Engineer: The target is bacterial V-type ATP synthase subunit F: MKLAIIGERDFIWGFKGVGFSIFPVSDSSQVARALDAIGKGDYSLVYITETFAKAFLEKIDEVSKMAKVDITIIPGIQEKKLGLEKLRKIAIRAVGADIFSESQGVG

The starting nanobody, numbered sequentially like the target, is: DVQLVESGGGLVQPGGSLRLSCAASGDVRPIIKAGWYRQAPGKQRELVATIDMFGLTKYADSVKGRFTISRDNAKNTVYLQMNSLRPEDTAVYYCNAIILLRRGDVGDYWGQGTLVTVSS

Predicted structure:
């Protein structure tokens, strides 16, 4: 069973230790390539941050139907730094700090 | 190994309330995403509600405003509070969870189901 997360590198990197495939993006071309990779893979659950999902809603729906994958938009990030800290704390509480701290480079 | 155990089902009158619980046991690991599904006789299984590690929830239109999903991470337990129950809510309710395993792998688990009957 494969999981992926698409978004800002500083936010998503720690999820590698949880078992997510990491798709760091900073522009539209990177998002398009990540979604293409999702469509070709065997992913069951994919998260994408709202910042990058907004311009790709049609593509997300298309990939979700074609690949039969659940793509969930992480909403509600108005201030990037504050929103990322809140989401990170929620995830650490859910999965444990030890897993998060061991995330670098674990493949 | 991990086992999901549902409880809280039963017989209740229309308008009543029930609280379902789904406890993960065994070598307890974090729940990434969990949900409740239901299957009425002669119908396909349908999604009722989900909650994930971010606290994001989703609800079927038929239960929105009446049902509330929640989780207790310390107990590795997921709850479904069902209020204003209707005869149409009669079904077997199944818990589903995606749980983190050792070595960064995840598992997809289902409970055995708990029967909810809403009848006069």
């Amino acid at each position: 069973m494969k999981l992926a997360i698409i978004g800002e590198r500083d936010f998503i990197w720690g999820f590698k230790g949880v078992g997510f495939s990491i798709f760091p993006v900073s522009d539209s071309s990177q998002v398009a390539r990540a979604l293409d990779a999702i469509g070709k893979g065997d992913y069951s659950l994919v998260y994408i941050t709202e910042t990058f999902a907004k311009a790709f809603l049609e593509k997300i729906d298309e990939v979700s139907k074609m690949a039969k994958v659940d793509i969930t938009i992480i909403p509600g990030i108005q201030e990037k730094k504050l929103g990322l800290e809140k989401l990170r704390k929620i995830a650490i509480r859910a999965v444990g700090a030890d897993i998060f701290s061991e995330s670098q480079g674990v493949g | 190994d991990v086992q999901l155990v549902e409880s809280g089902g039963g017989l209740v009158q229309p308008g009543g309330s029930l609280r379902l619980s789904c406890a993960a046991s065994g070598d307890v690991r974090p729940i990434i995403k969990a949900g409740w599904y239901r299957q009425a006789p002669g119908k396909q299984r349908e999604l009722v509600a989900t909650i994930d590690m971010f606290g994001l929830t989703k609800y079927a239109d038929s239960v929105k405003g009446r049902f509330t999903i929640s989780r207790d991470n310390a107990k590795n337990t997921v709850y479904l509070q069902m209020n204003s129950l209707r005869p149409e809510d009669t079904a077997v309710y199944y818990c589903n969870a995606i749980i983190l395993l050792r070595r960064g792998d995840v598992g997809d688990y289902w409970g055995q189901g708990t029967l909810v009957t809403v009848s006069s």

Analyst: All structures and binding effects here are predicted by computation, and none is measured.

Engineer: The first variant pairs L56R with D108Y. In the binder, CDR2's L56 rests against target P75, and CDR3's D108 against target M1. How does it fare?

Analyst: By the model, it is far less likely to bind than the starting design, which remains the incumbent. No reliable pose emerges. Arginine may suit a nonpolar proline poorly, but either substitution could be responsible.

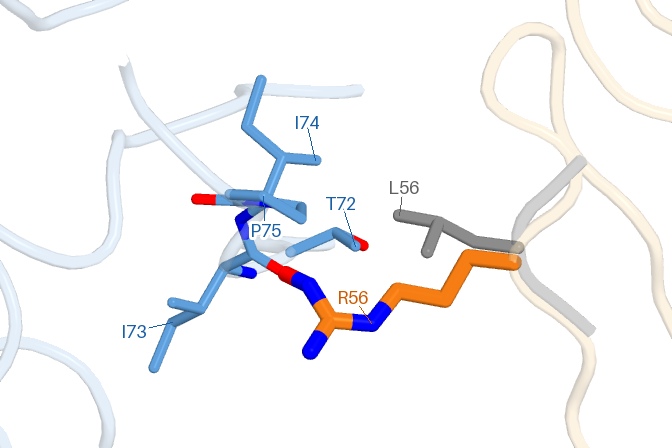
L56R beside target I74 and P75, with the old side chain gray, the new one orange and target residues blue. Dashes in these pictures mark polar contacts in a single prediction; the description keeps to bonds found in a majority of the models.

Engineer: What about L100S and R102G in CDR3? L100 lies against target V18 and I99, while R102 has no lasting contact.

Analyst: The model makes this variant more likely to bind, so it becomes the incumbent. S100 still touches target V18 and now hydrogen-bonds to its backbone. Elsewhere, binder I32 gains target L3, and framework N73 gains target R93. A small hydroxyl side chain plausibly fits near that backbone, though R102G may contribute.

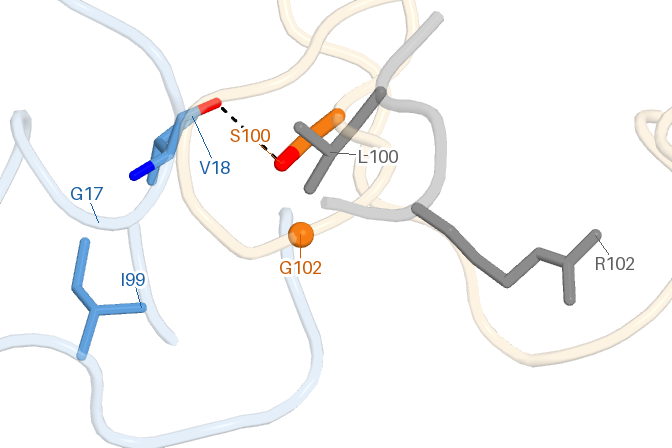
L100S and R102G, with target G17, V18 and I99.

Engineer: Take I31L with D52M. CDR1's I31 grazes target A94, and CDR2's D52 sits against target Y47 and hydrogen-bonds to it.

Analyst: Binding becomes much less likely in the prediction, with no dependable pose, and neither is kept. Methionine cannot replace a carboxylate as a strong acceptor for the tyrosine hydroxyl, which is a likely cause.

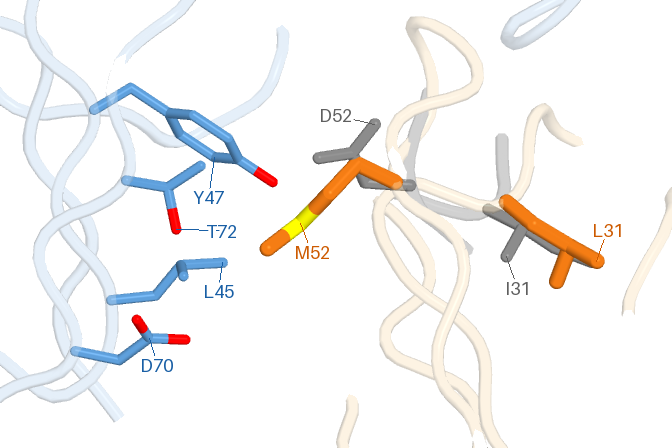
D52M and I31L, overlaid on the earlier pose, with target L45, Y47, D70 and T72.

Engineer: And V28S, L56Y and S100T? CDR1's V28 has no regular partner, L56 contacts target P75, and S100 touches and hydrogen-bonds to target V18.

Analyst: This one is modelled as less likely to bind, so the incumbent stands. S28 stays unengaged, and Y56 reaches target I74 as well as P75. T100 keeps the backbone bond but loses the packing. Its branched shape may fit less well, although the contacts leave the cause unclear.

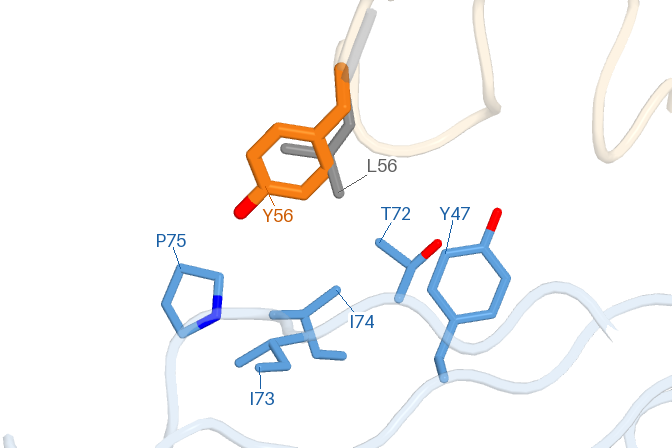
L56Y near target T72, I74 and P75.

Engineer: Suppose D52G comes with R103F. D52 holds target Y47, and CDR3's R103 makes no consistent contact.

Analyst: The predicted chance of binding falls steeply, and both are dropped. The model cannot place the binder with confidence. Glycine leaves no side chain to bond with or rest against the tyrosine, which probably matters.

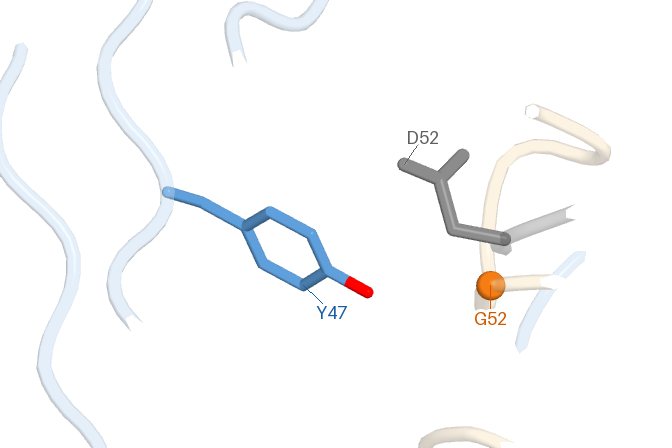
D52G opposite target Y47.

Engineer: How do M53L, S100F and R103Y do? CDR2's M53 nestles against target F15, F20 and A91, S100 bonds to target V18, and R103 is free.

Analyst: They leave the binder far less likely to bind, by the model, and are discarded. With no trustworthy pose, the reasons are guesses. Branched leucine may fit the aromatic pocket worse than flexible methionine, and phenylalanine lacks serine's hydroxyl.

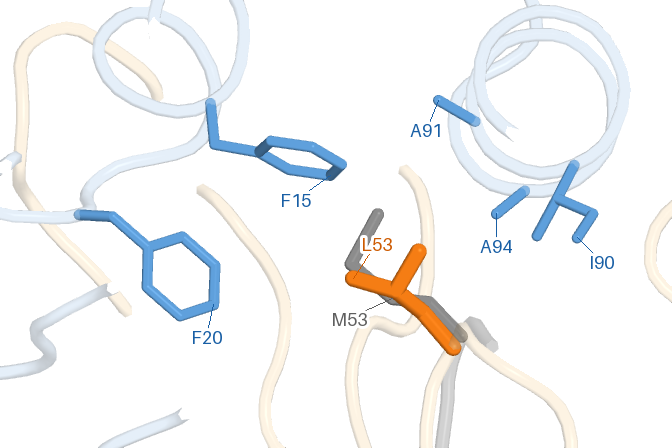
M53L, overlaid on the earlier pose, among target F15, F20 and A91.

Engineer: Consider R29Y with M53R. CDR1's R29 has no stable contact, and M53 occupies that same pocket on the target.

Analyst: The incumbent stays, as this variant is predicted to be much less likely to bind. Its pose is unresolved. Burying a charge between target F15 and F20 would be costly, so M53R is my main suspect.

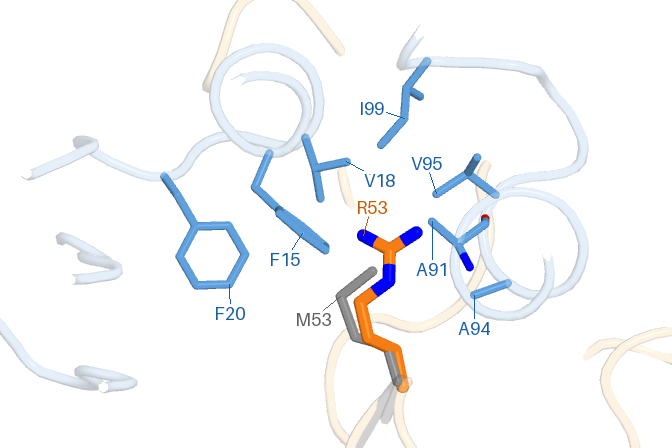
M53R, overlaid on the earlier pose, among target F15, V18, F20 and V95.

Engineer: What happens with F54L and D105E? CDR2's F54 is surrounded by target F11, F15, Y47, I74 and L87, while CDR3's D105 brushes target V18.

Analyst: The model rates binding far less likely, and neither carries forward. L54 retains only target Y47 and L87, and E105 skims target M1. The binder shifts, bringing its M53 onto target Y47 but losing contacts through its P30, I32 and N73. Leucine seems too small to fill the ring's place.

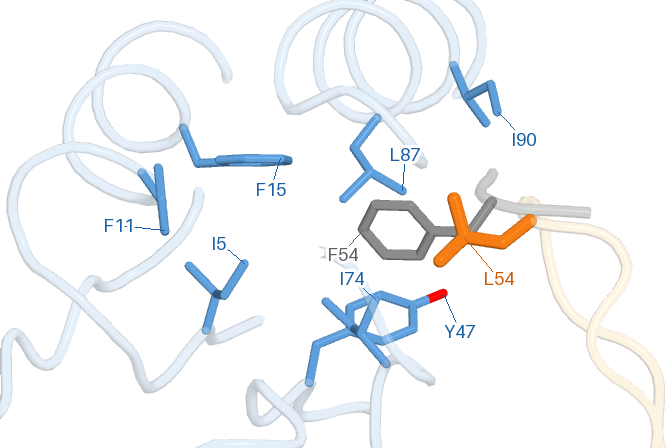
F54L among target F11, F15, Y47, I74 and L87.

Engineer: Then F54W with I98L? F54 fills that hydrophobic pocket, and CDR3's I98 leans on target M1.

Analyst: Much less likely to bind, according to the model, so the incumbent holds. L98 still meets target M1, and W54 trades target F11 for I5. The pose moves, and binder L56 leaves target P75. The larger ring may fit only by displacing the loop.

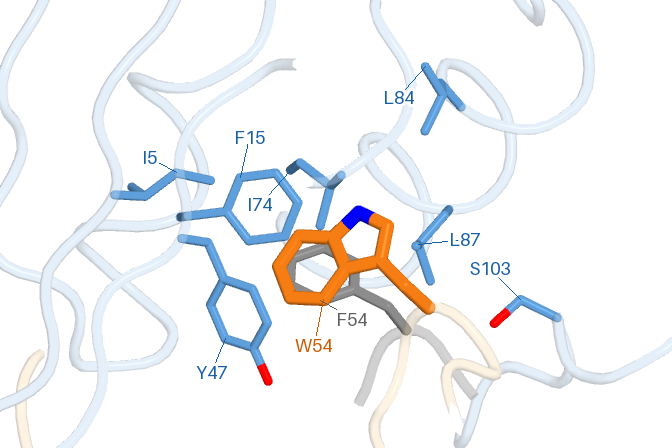
W54 from F54W among target I5, F15, Y47, I74 and L87.

Engineer: Now G107H and D108L in CDR3. G107 has no steady partner, and D108 lies against target M1.

Analyst: This pair is more likely to bind in the model and becomes the incumbent. Both new side chains only graze target M1, but binder V106 gains a backbone-to-backbone hydrogen bond with it. The loop may sit better against the target's N-terminus, though neither substitution can be credited alone.

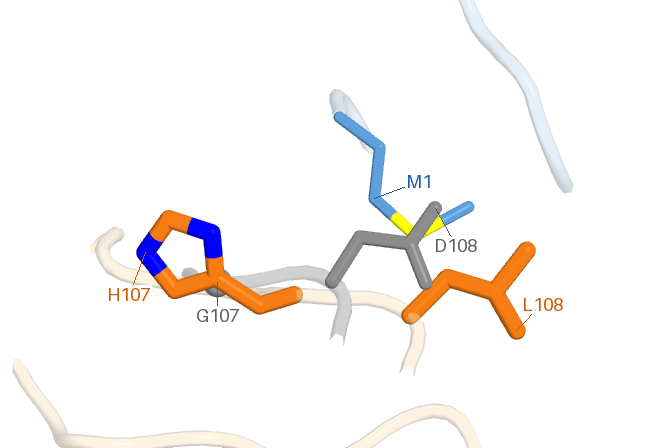
D108L and G107H near target M1.

Engineer: What of D52K with F54E? D52 bonds to target Y47, and F54 here contacts target F15, Y47 and I74.

Analyst: Predicted binding is far less likely, no convincing pose forms, and both are rejected. Lysine cannot accept the tyrosine's hydrogen bond, and glutamate puts a charge in a greasy pocket. Either could be enough.

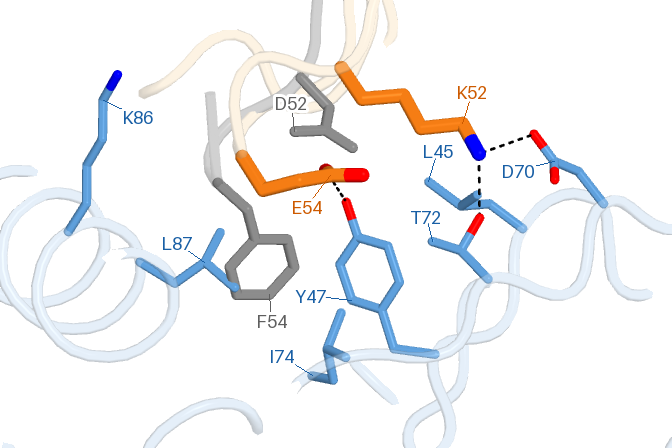
F54E and D52K, with target Y47, D70, I74 and L87.

Engineer: How about R29I and I32L in CDR1? In the incumbent, R29 rests on target V95, and I32 on target L3, V18 and F20.

Analyst: The model finds that less likely to bind, and it is set aside. I29 has no lasting contact, and L32 keeps only target V18. Isoleucine's branching may match the patch better at 32, but the loss at 29 could also count.

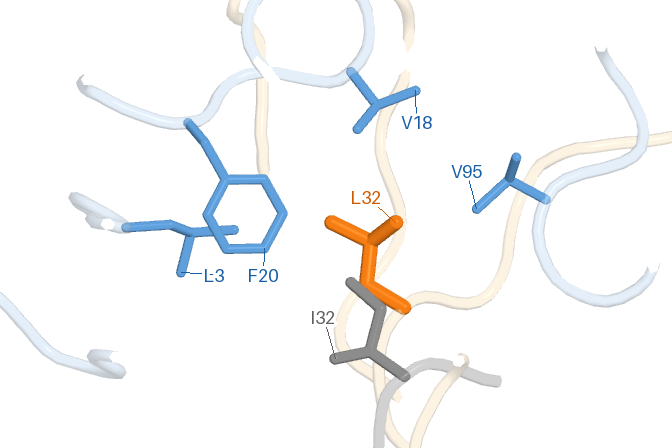
I32L beside target L3, V18, F20 and V95.

Engineer: Take R103H with L108I. R103 is unengaged, and L108 only brushes target M1.

Analyst: It is about as likely to bind as the incumbent, by the model, so nothing is adopted. H103 remains free, and I108 brushes the same methionine. Such peripheral positions appear to tolerate these swaps.

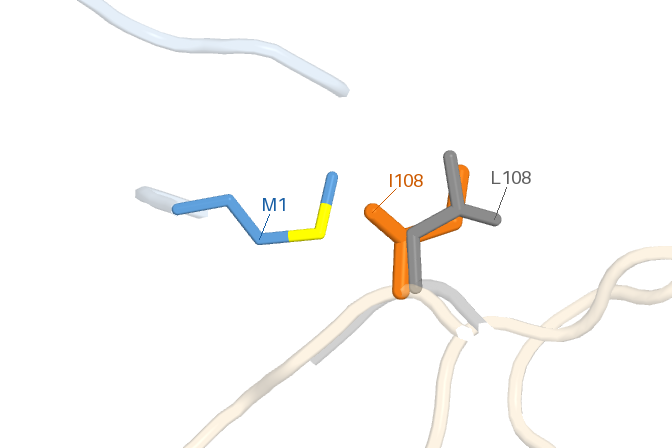
L108I next to target M1.

Engineer: And P30L in CDR1, with R103S and D105T in CDR3? None of the three old residues has a consistent contact in the incumbent.

Analyst: Together they make binding more likely in the prediction, and this is the new incumbent. L30 settles against target V18 and V95, while S103 and T105 stay unengaged. Binder I32 loses target V18, and binder V106 loses its backbone bond. Leucine covering two valines is a plausible gain, although removing the two charges may also help.

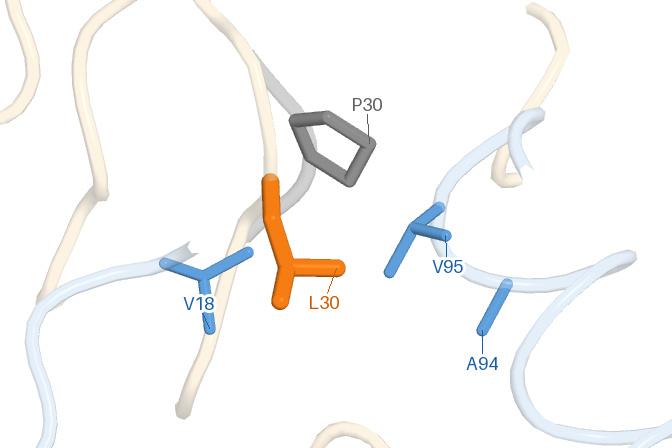
P30L, with the earlier binder overlaid on the new pose, near target V18, A94 and V95.

Engineer: What do D52T and F54M bring? D52 hydrogen-bonds to target Y47, and F54 contacts target F11, F15, Y47 and I74.

Analyst: A large drop in the modelled likelihood of binding, so neither is retained. T52 touches the tyrosine without bonding, and M54 meets only target I74 and L87. Binder I32 gains a backbone bond to target Y47, while binder L30 loses target V95. The missing carboxylate and aromatic packing probably outweigh the new bond.

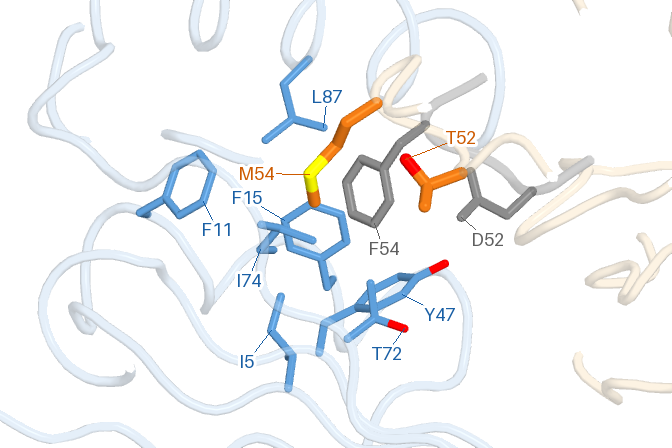
F54M and D52T among target F11, F15, Y47, I74 and L87.

Engineer: Consider R29F, H107Y and L108P. R29 now lies on target V18, while H107 grazes target M1 and L108 rests against it.

Analyst: The variant is computed to be less likely to bind, leaving the incumbent in place. F29 adds target K89 and R93, and Y107 and P108 keep the old contacts. The pose shifts, giving binder L101 a backbone bond to target R93. However, binder L30 loses target V95 and binder K33 loses target L45, so the additions may come at the expense of the established fit.

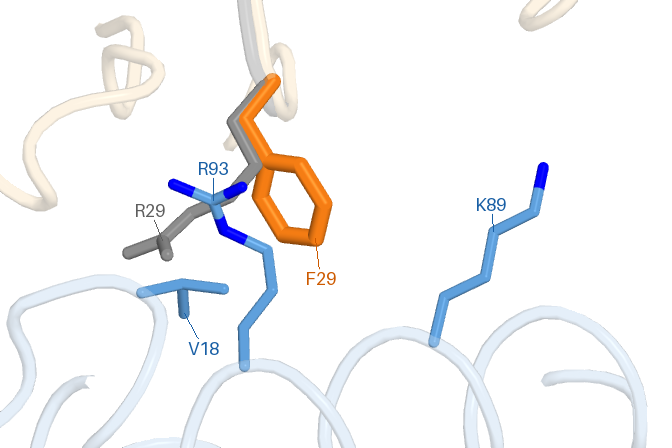
R29F, with the earlier binder overlaid on the new pose, near target V18, K89 and R93.

Engineer: What about R29I with D52Y? R29 contacts target V18, and D52 is bonded to target Y47.

Analyst: By the model it is far less likely to bind, and it goes no further. I29 meets target A94. Y52 spreads over target L45, Y47, D70 and T72, hydrogen-bonding to the last two. The binder moves, and the backbones of its I32 and M53 bond to target Y47. Yet binder L30 leaves both valines, and binder F54 leaves target Y47. The new polar contacts apparently cannot make up for the disturbed packing.

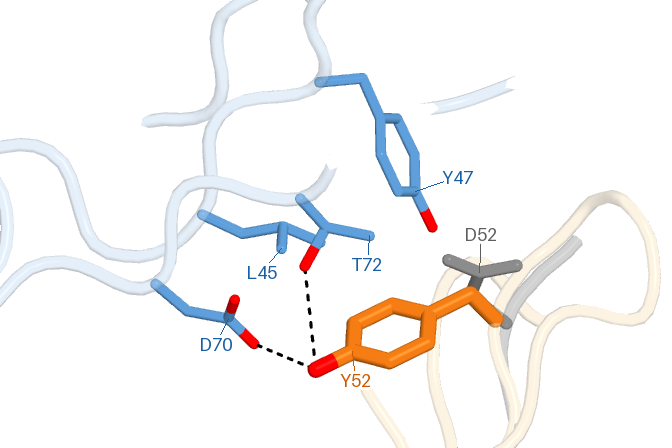
D52Y, with the earlier binder overlaid on the new pose, near target L45, Y47, D70 and T72.

Engineer: And K33A with V106A? CDR1's K33 lies along target L45 and forms a salt bridge with target D70. CDR3's V106 sits on target M1 and L3.

Analyst: Binding is predicted to be much less likely, and the incumbent is unchanged. A33 has no lasting contact, A106 merely skims target M1, L3 and V18, and binder L30 slips from target V95 to A94. Losing the charge pair and the valine's bulk could both hurt.

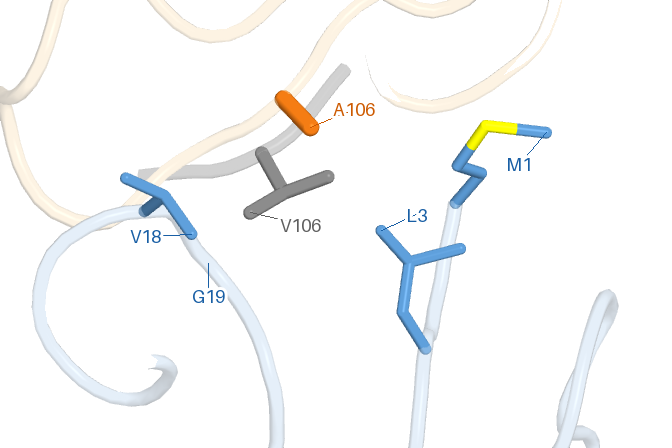
V106A near target M1, L3 and V18.

Engineer: Which design is best overall, and what does this target want?

Analyst: The best carries P30L, L100S, R102G, R103S, D105T, G107H and D108L. It has a confidently modelled interface and is predicted to be far more likely to bind than the start: DVQLVESGGGLVQPGGSLRLSCAASGDVRLIIKAGWYRQAPGKQRELVATIDMFGLTKYADSVKGRFTISRDNAKNTVYLQMNSLRPEDTAVYYCNAIISLGSGTVHLYWGQGTLVTVSS

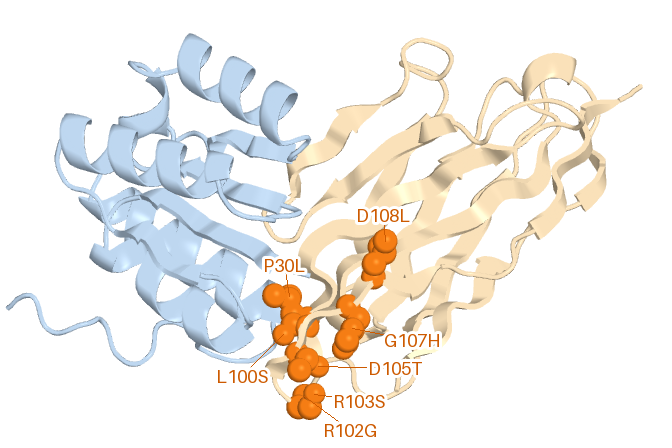
The final complex, with the target pale blue, the binder pale orange and the changed side chains as orange spheres.

Analyst: The predictions favor a closely fitted hydrophobic surface with a few polar anchors, though substitutions always came in groups, so individual roles are inferred. In CDR2, they favor aspartate at 52 for target Y47, methionine at 53 for target F15 and F20, phenylalanine at 54 for the pocket of target F11, F15, Y47 and I74, and leucine at 56 for target P75.

In CDR1, they favor leucine at 30 over target V18 and V95, isoleucine at 32 against target L3 and F20, and lysine at 33 paired with target D70. In CDR3, serine at 100 suits the backbone of target V18, while nonpolar side chains at 98, 106 and 108 gather around target M1. The predictions argue against replacing binder D52, resizing or charging binder 53 and 54, and adding bulk that gains contacts while shifting the pose.